# Binding-Site Chemistry of a Nanobody against a Lactose-Specific Phosphotransferase Enzyme IIA Component

The target is the lactose-specific phosphotransferase enzyme IIA component from Bacillales, possibly one domain of it, and the binder is a nanobody.

Target sequence: MDGIELASFEIISSVGAARSSIMEAMQFARQGQFKRAYEKIDEANAYLSDGHKKHVELIQKESSGDQITVTILFMHAEDQFMTTYSLRDVTYEMIAIWEELKSEERPRVK

Starting nanobody sequence: QVQLQESGGGLVQAGGSLRLSCAASGNNFRKLGLGWYRQAPGKEREFVAAINQDGMTLYADSVKGRFTISRDNAKNTVYLQMNSLKPEDTAVYYCASLSGKYWGQGTQVTVSS

Modelled complex:
Amino acid sequence: MDGIELASFEIISSVGAARSSIMEAMQFARQGQFKRAYEKIDEANAYLSDGHKKHVELIQKESSGDQITVTILFMHAEDQFMTTYSLRDVTYEMIAIWEELKSEERPRVK
Amino acid sequence: QVQLQESGGGLVQAGGSLRLSCAASGNNFRKLGLGWYRQAPGKEREFVAAINQDGMTLYADSVKGRFTISRDNAKNTVYLQMNSLKPEDTAVYYCASLSGKYWGQGTQVTVSS
């Protein structure tokens, strides 16, 4: 087992945790719990940071002249990473827009 | 924040078996991938086995077929069943999150001839 396979497995695990937190953020936002929603985005950012560190290590190895073997697991790590970054960014903007629209409504007194 | 604690290490004869446990405390265990790493004296730490939050596993070539990693989400615990032990398996075994962020203190495994 080479280091690319292990790093790919580690990236997929961290990114999967981030994706789960992003989905939770959307659930909180739909319930009007915007503070909790942003906390879940922060949680997702921490998981993405963990995966990014592993990803950077792989890029540095390739840039230094080490060849890496492209595997299905590595390709899966890349696609999960890129799609999750996009999902986070879109979700953050969706939450912010939703929160702004809700803040323009008058709360019910009682 | 997760704290990891290993147990189950000890002295065993070659060909024997041990079961290591890694108990996690704190929140978010279900979101974590966890793995086992080992370090023999004078050697660099090396990967042994990992299990992600969905139960997918990965093994180092040196332990495939002899070691089995599993997780019990109800008990927040990951296990390493080590069979057909060899003297070369002698090391301190560490439980860690796959991110590298959380590490246990380690448990000694010694395999005698």

Every structure here is computed, and changes in binding are judged by a structure prediction model's interface score, not by laboratory measurement. Numbering runs sequentially along each chain and does not follow an antibody scheme.

## CDR2 against F9

Trial 1 combines N52F in CDR2 with S99N in CDR3. In the parent sequence, here the starting nanobody, N52 lies against the target's F9, while S99 rests on the target's D50. The predicted effect is strongly negative, and the parent sequence stands. The model no longer places the nanobody with confidence, so no new contacts can be read. A bulky phenylalanine may crowd the F9 surface, but the pair does not show which mutation does the damage.

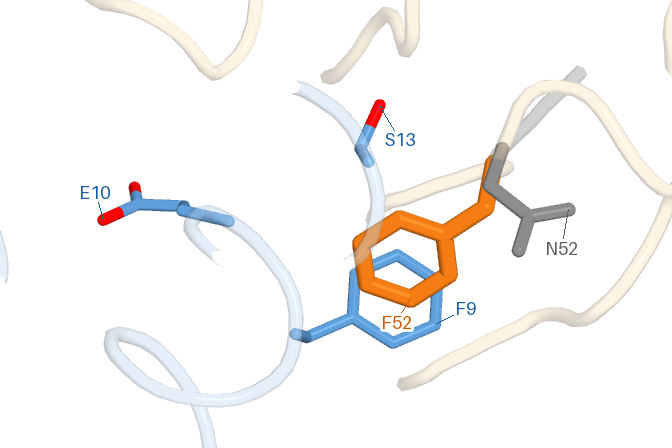
N52F laid onto the earlier pose, with the old side chain in gray, the new one in orange and the target's F9, E10 and S13 in blue. In every panel, a dashed line is a polar contact in that particular model; the text follows the consensus of the predictions, so the two can differ.

Trial 2 is M56F, also in CDR2, where the flexible M56 side chain covers part of the target's F9. The variant is predicted to bind about as well as the parent sequence, which is retained. F56 makes only marginal contact with F9, although the nanobody's L98 now also reaches the target's S13. Both side chains are large and hydrophobic, which may be why little changes.

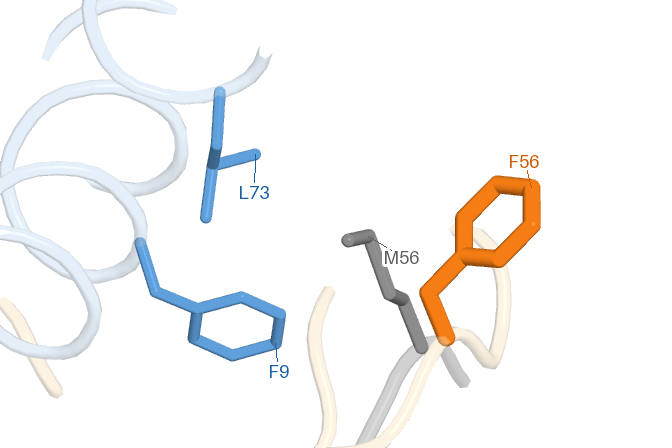
Close-up of M56F with the target's F9 and L73.

Trial 3 pairs A50I with M56V. Both parent residues sit in CDR2 and touch the target's F9, A50 with a very small side chain and M56 with a long one. The double mutant is a far poorer predicted binder and is not carried forward. Its pose is too uncertain to show contacts. The added bulk at position 50 could be poorly accommodated, though the shortened side chain at 56 is an equally open explanation.

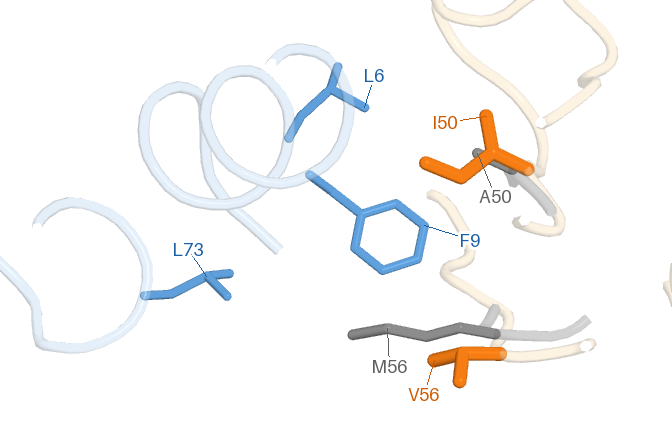
Close-up of A50I and M56V with the target's L6, F9 and L73.

## The CDR1 and CDR3 edges, Y47 to D50

Trial 4 joins N28M in CDR1 to S99N in CDR3. N28 hydrogen-bonds to the target's Y47, and S99 sits against the target's D50. By the computed score the variant is superior, so M28 and N99 both enter the parent sequence. M28 has no lasting contact with the target, whereas N99 stays against D50 and adds a hydrogen bond to it. Elsewhere, L32 gains contacts with the target's A17 and Y47, and L98 with S13. The amide of N99 suits an acidic neighbor, but the two mutations are not separated here.

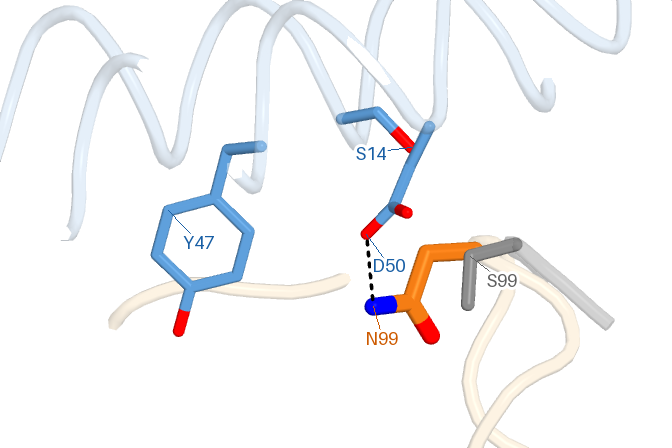
Close-up of S99N with the target's S14, Y47 and D50.

Trial 5 tests G33D in CDR1 together with M56V in CDR2. G33 has no side chain, and its backbone hydrogen-bonds to the target's S13; M56 covers F9. The pair is predicted to impair binding severely, and the parent sequence is kept. With no reliable pose, the contacts cannot explain the result. A charged side chain where there was none is one possible cause, and the loss of methionine's reach is another.

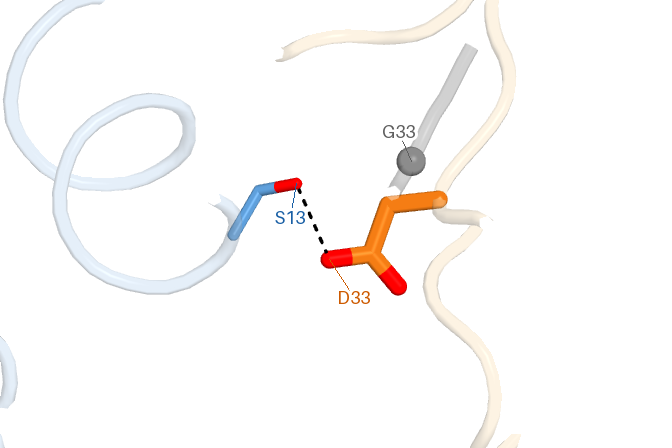
Close-up of G33D with the target's S13.

Trial 6 returns to position 56 alone, with M56I. The parent methionine lies on the target's F9. No real change in binding is predicted, and the parent sequence remains. I56 still covers F9, consistent with one hydrophobic side chain standing in for another.

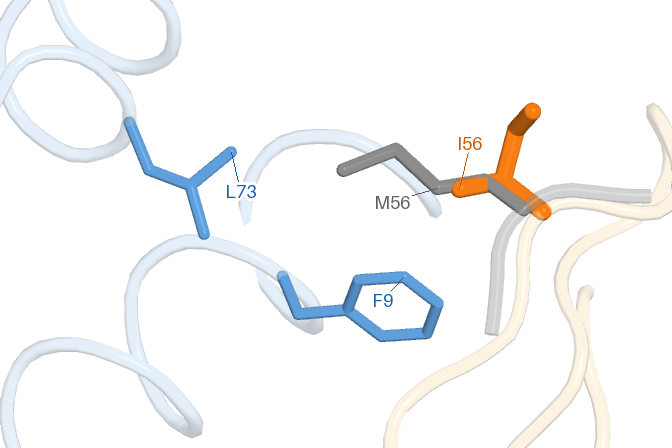
Close-up of M56I with the target's F9 and L73.

Trial 7 is K101R in CDR3. K101 rests against the target's D50 and forms a salt bridge with it. The variant is expected to be a stronger binder, and R101 is carried forward. R101 keeps both the contact and the salt bridge, while the nanobody's N52 gains a hydrogen bond to the target's S13. Arginine retains the positive charge and offers more hydrogen-bonding groups than lysine, which may help, although the contacts at D50 look much alike.

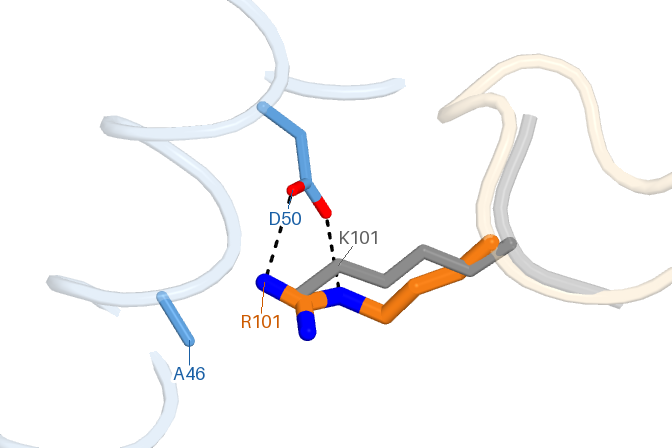
Close-up of K101R with the target's A46 and D50.

## K31, G33 and the neighboring CDR2 positions

Trial 8 makes K31L in CDR1 and L58K in CDR2. K31 is surrounded by the target's A17, S20 and Y47, hydrogen-bonds to S21 and forms salt bridges with E24 and E43, despite the like charge of K40 nearby. L58 sits among the target's M1, E5, L6 and F9. The swap is far inferior by the predicted score, leaving the parent sequence unchanged. No trustworthy pose remains. The likely reason is mismatched chemistry: leucine cannot pair with the glutamates, and lysine brings charge to a largely hydrophobic patch.

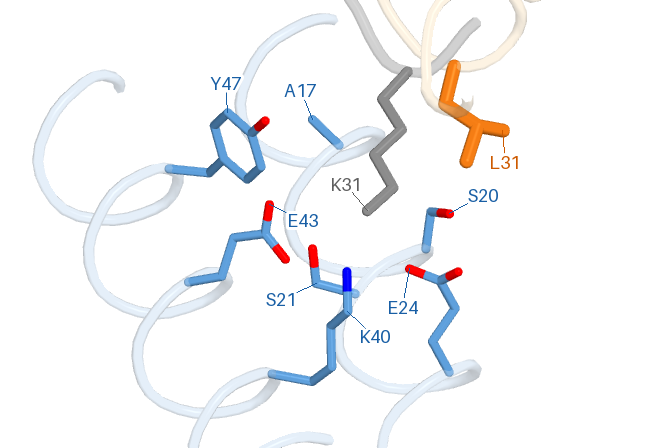
Close-up of K31L with the target's A17, S20, S21, E24, K40, E43 and Y47.

Trial 9 repeats M56I, now with R101 in the parent sequence. M56 again lies over the target's F9. The predicted effect is negligible, and methionine stays. I56 maintains the F9 contact; Q53 gains hydrogen bonds to both the side chain and the backbone of the target's S13, while N52 loses its own bond to S13. This exchange of polar contacts may leave little net gain.

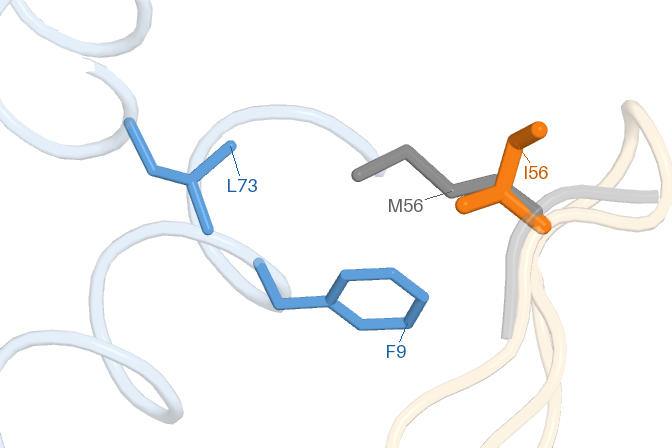
Close-up of M56I, in the parent sequence carrying R101, with the target's F9 and L73.

Trial 10 sets K31I beside G33Q, both in CDR1. K31 has the salt bridges to the target's E24 and E43 described above, and the backbone of G33 hydrogen-bonds to S13. This variant is expected to be a much weaker binder, and neither mutation is kept. The complex is not placed confidently. Isoleucine removes the charge that answers the two glutamates, but the long side chain of Q33 may also contribute.

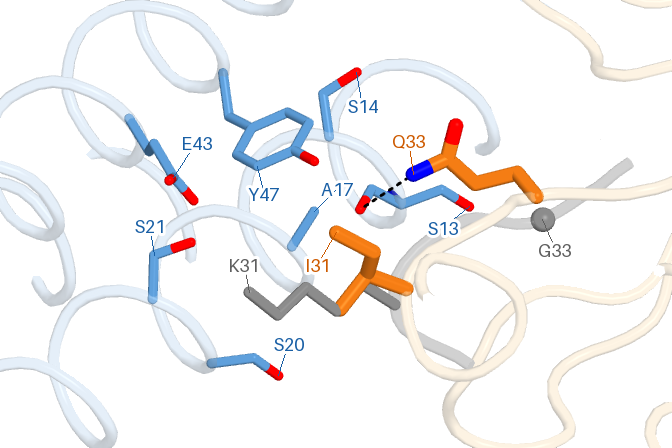
Close-up of K31I and G33Q with the target's S13, S14, A17, S20, S21, E43 and Y47.

Trial 11 brings back G33D, this time with M56R. The backbone of G33 bonds to the target's S13, and M56 covers F9. The computed binding is essentially level with that of the parent sequence, which is retained. D33 touches S13 and hydrogen-bonds to it, and R56 still lies on F9. N99 gains contact with the target's S14, but L32 loses A17, N52 loses its bond to S13, and L98 loses E10. Gains and losses may offset each other. Aspartate at 33 is thus not always disruptive in the predictions.

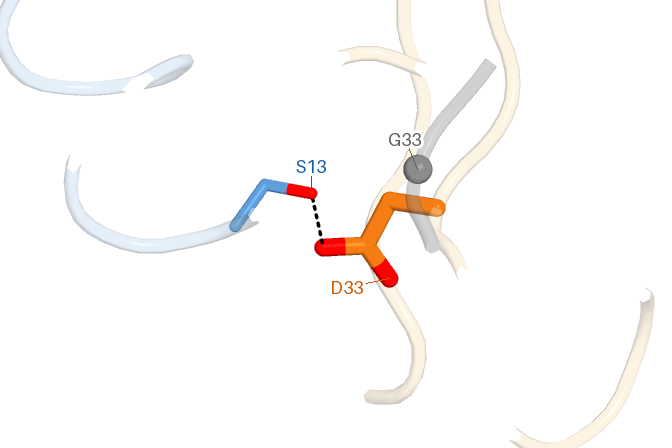
Close-up of G33D, from the variant that also carries M56R, with the target's S13.

## CDR1 from the target's Y47 to the nanobody's interior

Trial 12 combines M28N, which restores the starting residue, with L34F. In the parent sequence neither M28 nor L34 has a lasting contact with the target. The pair is predicted to improve binding, and N28 and F34 are carried forward. N28 again hydrogen-bonds to the target's Y47, while F34 still does not touch the target. Q53 gains hydrogen bonds to the side chain and backbone of S13, and N99 reaches S14; L32 loses A17, and D61 loses its packing against M1. Any benefit from F34 would have to be indirect, and the trial does not divide the credit.

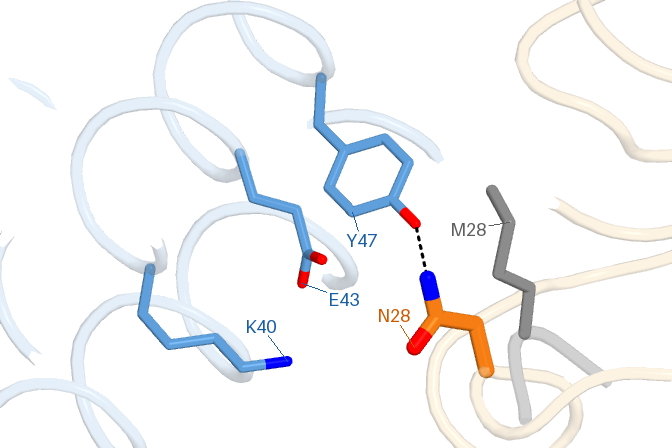
Close-up of M28N with the target's K40, E43 and Y47.

Trial 13 alters adjacent CDR1 positions with L32I and G33S. L32 lies against the target's Y47, and the backbone of G33 hydrogen-bonds to S13. The double mutant is a poorer predicted binder, so the parent sequence holds. I32 has no stable target contact, and S33 only grazes S13. Hydrogen bonds from N28 to Y47, Y37 to E10 and Q53 to the S13 side chain also disappear. This loss of polar contacts fits the result, without showing which mutation causes it.

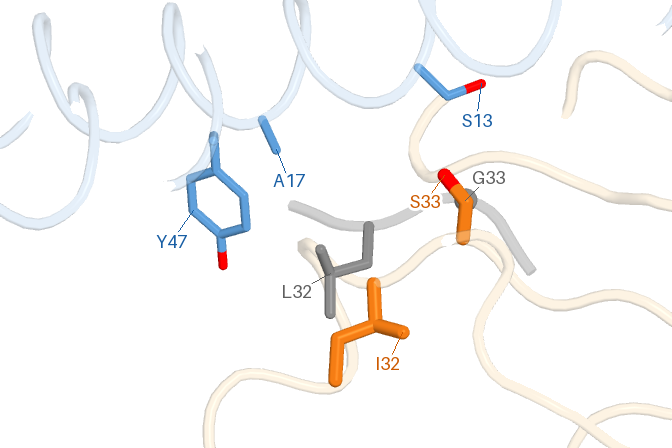
Close-up of L32I and G33S with the target's S13, A17 and Y47.

## CDR2 and CDR3 across the helices

Trial 14 changes N52K in CDR2 and L98I in CDR3. N52 touches the target's F9; L98 touches F9, E10 and S13. Predicted binding is nearly unchanged, and the parent sequence continues. K52 extends over F9, I12 and S13, while I98 keeps all the contacts of L98. N28 also bonds to the target's E43, and R101 touches A46. Leucine and isoleucine are similarly hydrophobic, which fits the tolerance at 98; why the added contacts bring no gain is unclear.

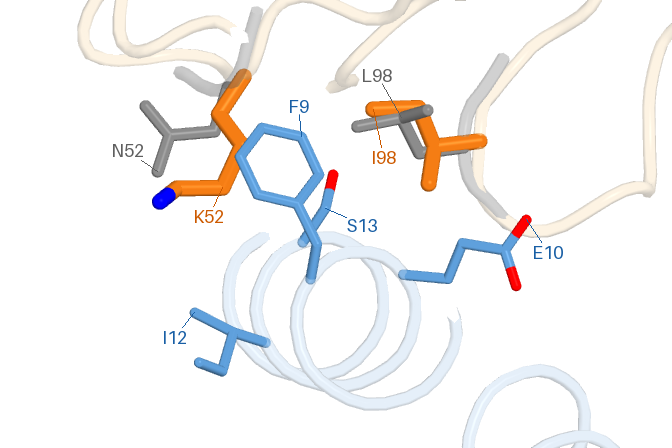
Close-up of L98I and N52K with the target's F9, E10, I12 and S13.

Trial 15 places Q53L and L58I together in CDR2. The side chain of Q53 packs against the target's S13 and hydrogen-bonds to its side chain and backbone, while L58 fills the space among M1, E5, L6 and F9. The predicted effect is heavily negative, and both mutations are dropped. L53 loses the target altogether, I58 keeps only L6 and F9, and N99 loses S14. Leucine's side chain cannot replace glutamine's hydrogen bonds, a probable but not isolated cause.

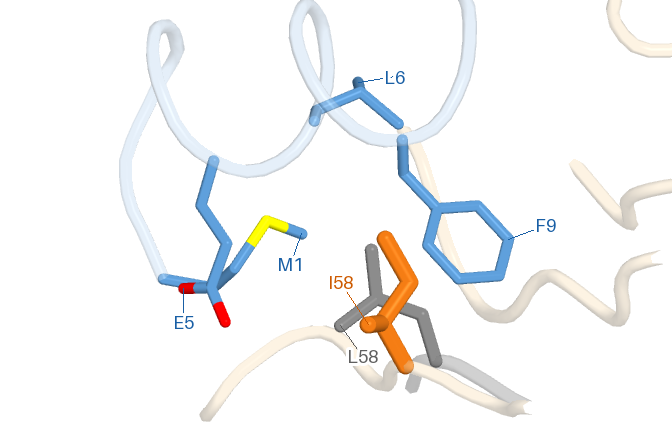
Close-up of L58I with the target's M1, E5, L6 and F9.

Trial 16 is the single mutation N99Y in CDR3. N99 touches the target's S14 and D50 and hydrogen-bonds to D50. The variant is far inferior by the computed score, and asparagine remains. Y99 leans on D50, K53 and K54, but the hydrogen bond to D50 and the contact with S14 are gone. R101 gains contact with A46, evidently without compensating. The larger aromatic ring probably fits this small, polar site poorly.

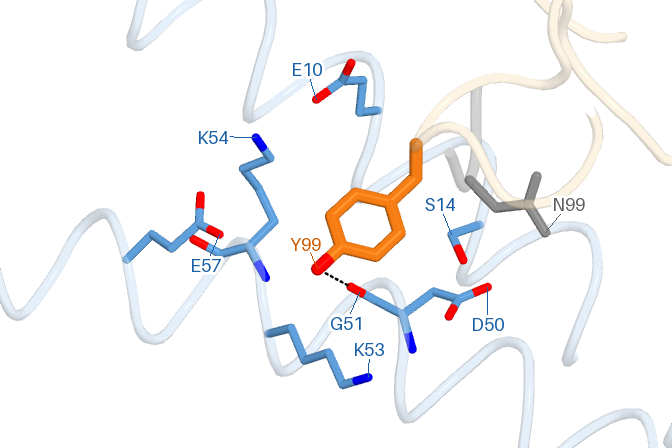
Close-up of N99Y with the target's E10, S14, D50, G51, K53, K54 and E57.

Trial 17 couples L32Y in CDR1 with R101G in CDR3. L32 lies on the target's Y47; R101 forms a salt bridge with D50 and hydrogen-bonds to the backbone of A46. Binding is predicted to be greatly impaired, and the parent sequence is unchanged. Y32 makes only slight contact with S13 and Y47, and G101 makes none. N99 exchanges its bond to D50 for one to S13, while the N28–Y47 and Y37–E10 hydrogen bonds are lost. Glycine has no charge to offer D50, though L32Y may share the blame.

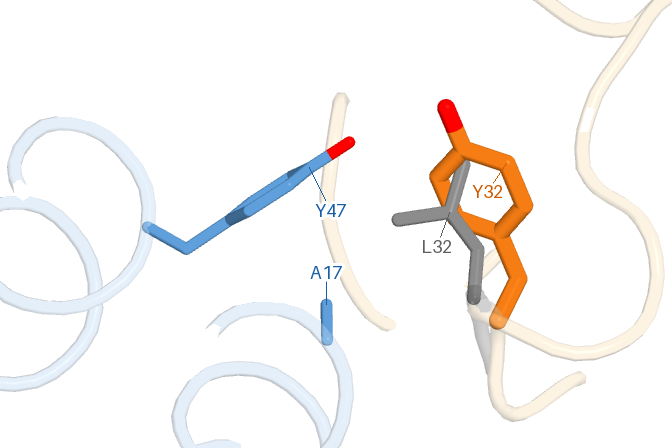
Close-up of L32Y with the target's A17 and Y47.

Trial 18 is N28D in CDR1, where N28 hydrogen-bonds to the target's Y47. The mutation is predicted to be close to neutral, and N28 stays. D28 preserves the bond to Y47 but brings a negative charge near the target's E43. The retained bond and the unfavorable charge may roughly balance.

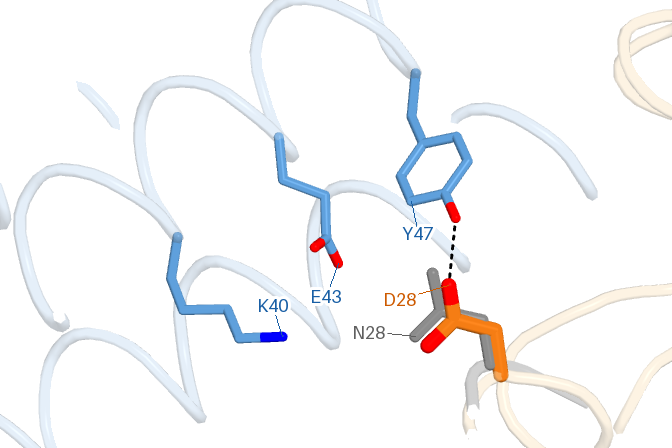
Close-up of N28D with the target's K40, E43 and Y47.

Trial 19 makes L98Y and Y102R in CDR3. L98 contacts the target's F9, E10 and S13, while Y102 only brushes Y47. The double mutant is a much poorer predicted binder and is set aside. Y98 keeps only E10, and R102 reaches nothing on the target. Q53 gains G16 but loses its bond to the S13 side chain, and the N28–Y47 and Y37–E10 bonds vanish as well. Losing the hydrophobic contact with F9 is a plausible cause, though the mutations are not tested apart.

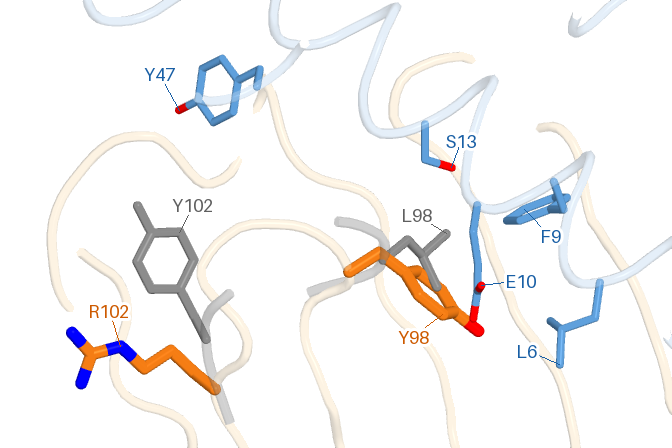
Close-up of L98Y and Y102R with the target's L6, F9, E10, S13 and Y47.

## The best predicted sequence

The best design overall is the parent sequence established in trial 12. It differs from the starting nanobody by L34F, S99N and K101R, with N28 restored, and is predicted to be a far stronger binder.

Best nanobody sequence: QVQLQESGGGLVQAGGSLRLSCAASGNNFRKLGFGWYRQAPGKEREFVAAINQDGMTLYADSVKGRFTISRDNAKNTVYLQMNSLKPEDTAVYYCASLNGRYWGQGTQVTVSS

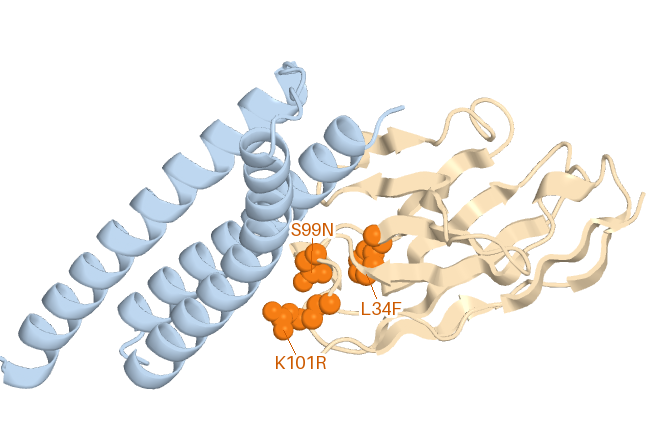
The whole final complex, with the target in pale blue, the binder in pale orange and the side chains that differ from the start as orange spheres.

## What this target wants from a binder

The predictions favor a hydrophobic center flanked by well-matched polar and charged contacts. Around the target's F9, L58 and L98 supply the hydrophobic surface. Isoleucine is tolerated at 98 but appears at 58 only in a failing pair. Position 56 is permissive: phenylalanine and isoleucine are neutral alone, and arginine is neutral beside G33D. Valine there occurs only in two failing pairs, so its own effect is unknown. At 52, lysine is tolerated alongside L98I, while phenylalanine is suspect but untested alone.

Next to this center, the target's S13 favors a polar side chain at 53, where Q53 hydrogen-bonds to it. Glycine is the safest choice at 33, since the replacements give mixed results and were always paired with other mutations.

At the acidic edge, K31 answers the target's E24 and E43. Both hydrophobic replacements fail badly, each with a second mutation present. Opposite D50, a positive charge at 101 is favored, with arginine better than lysine in a direct comparison. Asparagine suits position 99, and tyrosine there is clearly unfavorable on its own.

In CDR1, leucine remains the preferred residue at 32, although its replacements were never isolated. Position 28 accepts asparagine or aspartate about equally. F34 belongs to the best sequence without touching the target, so its share of the improvement remains open. Overall, the predictions advise against removing charge opposite the glutamates or D50, placing bulk at 99, or giving up the polar contact with S13.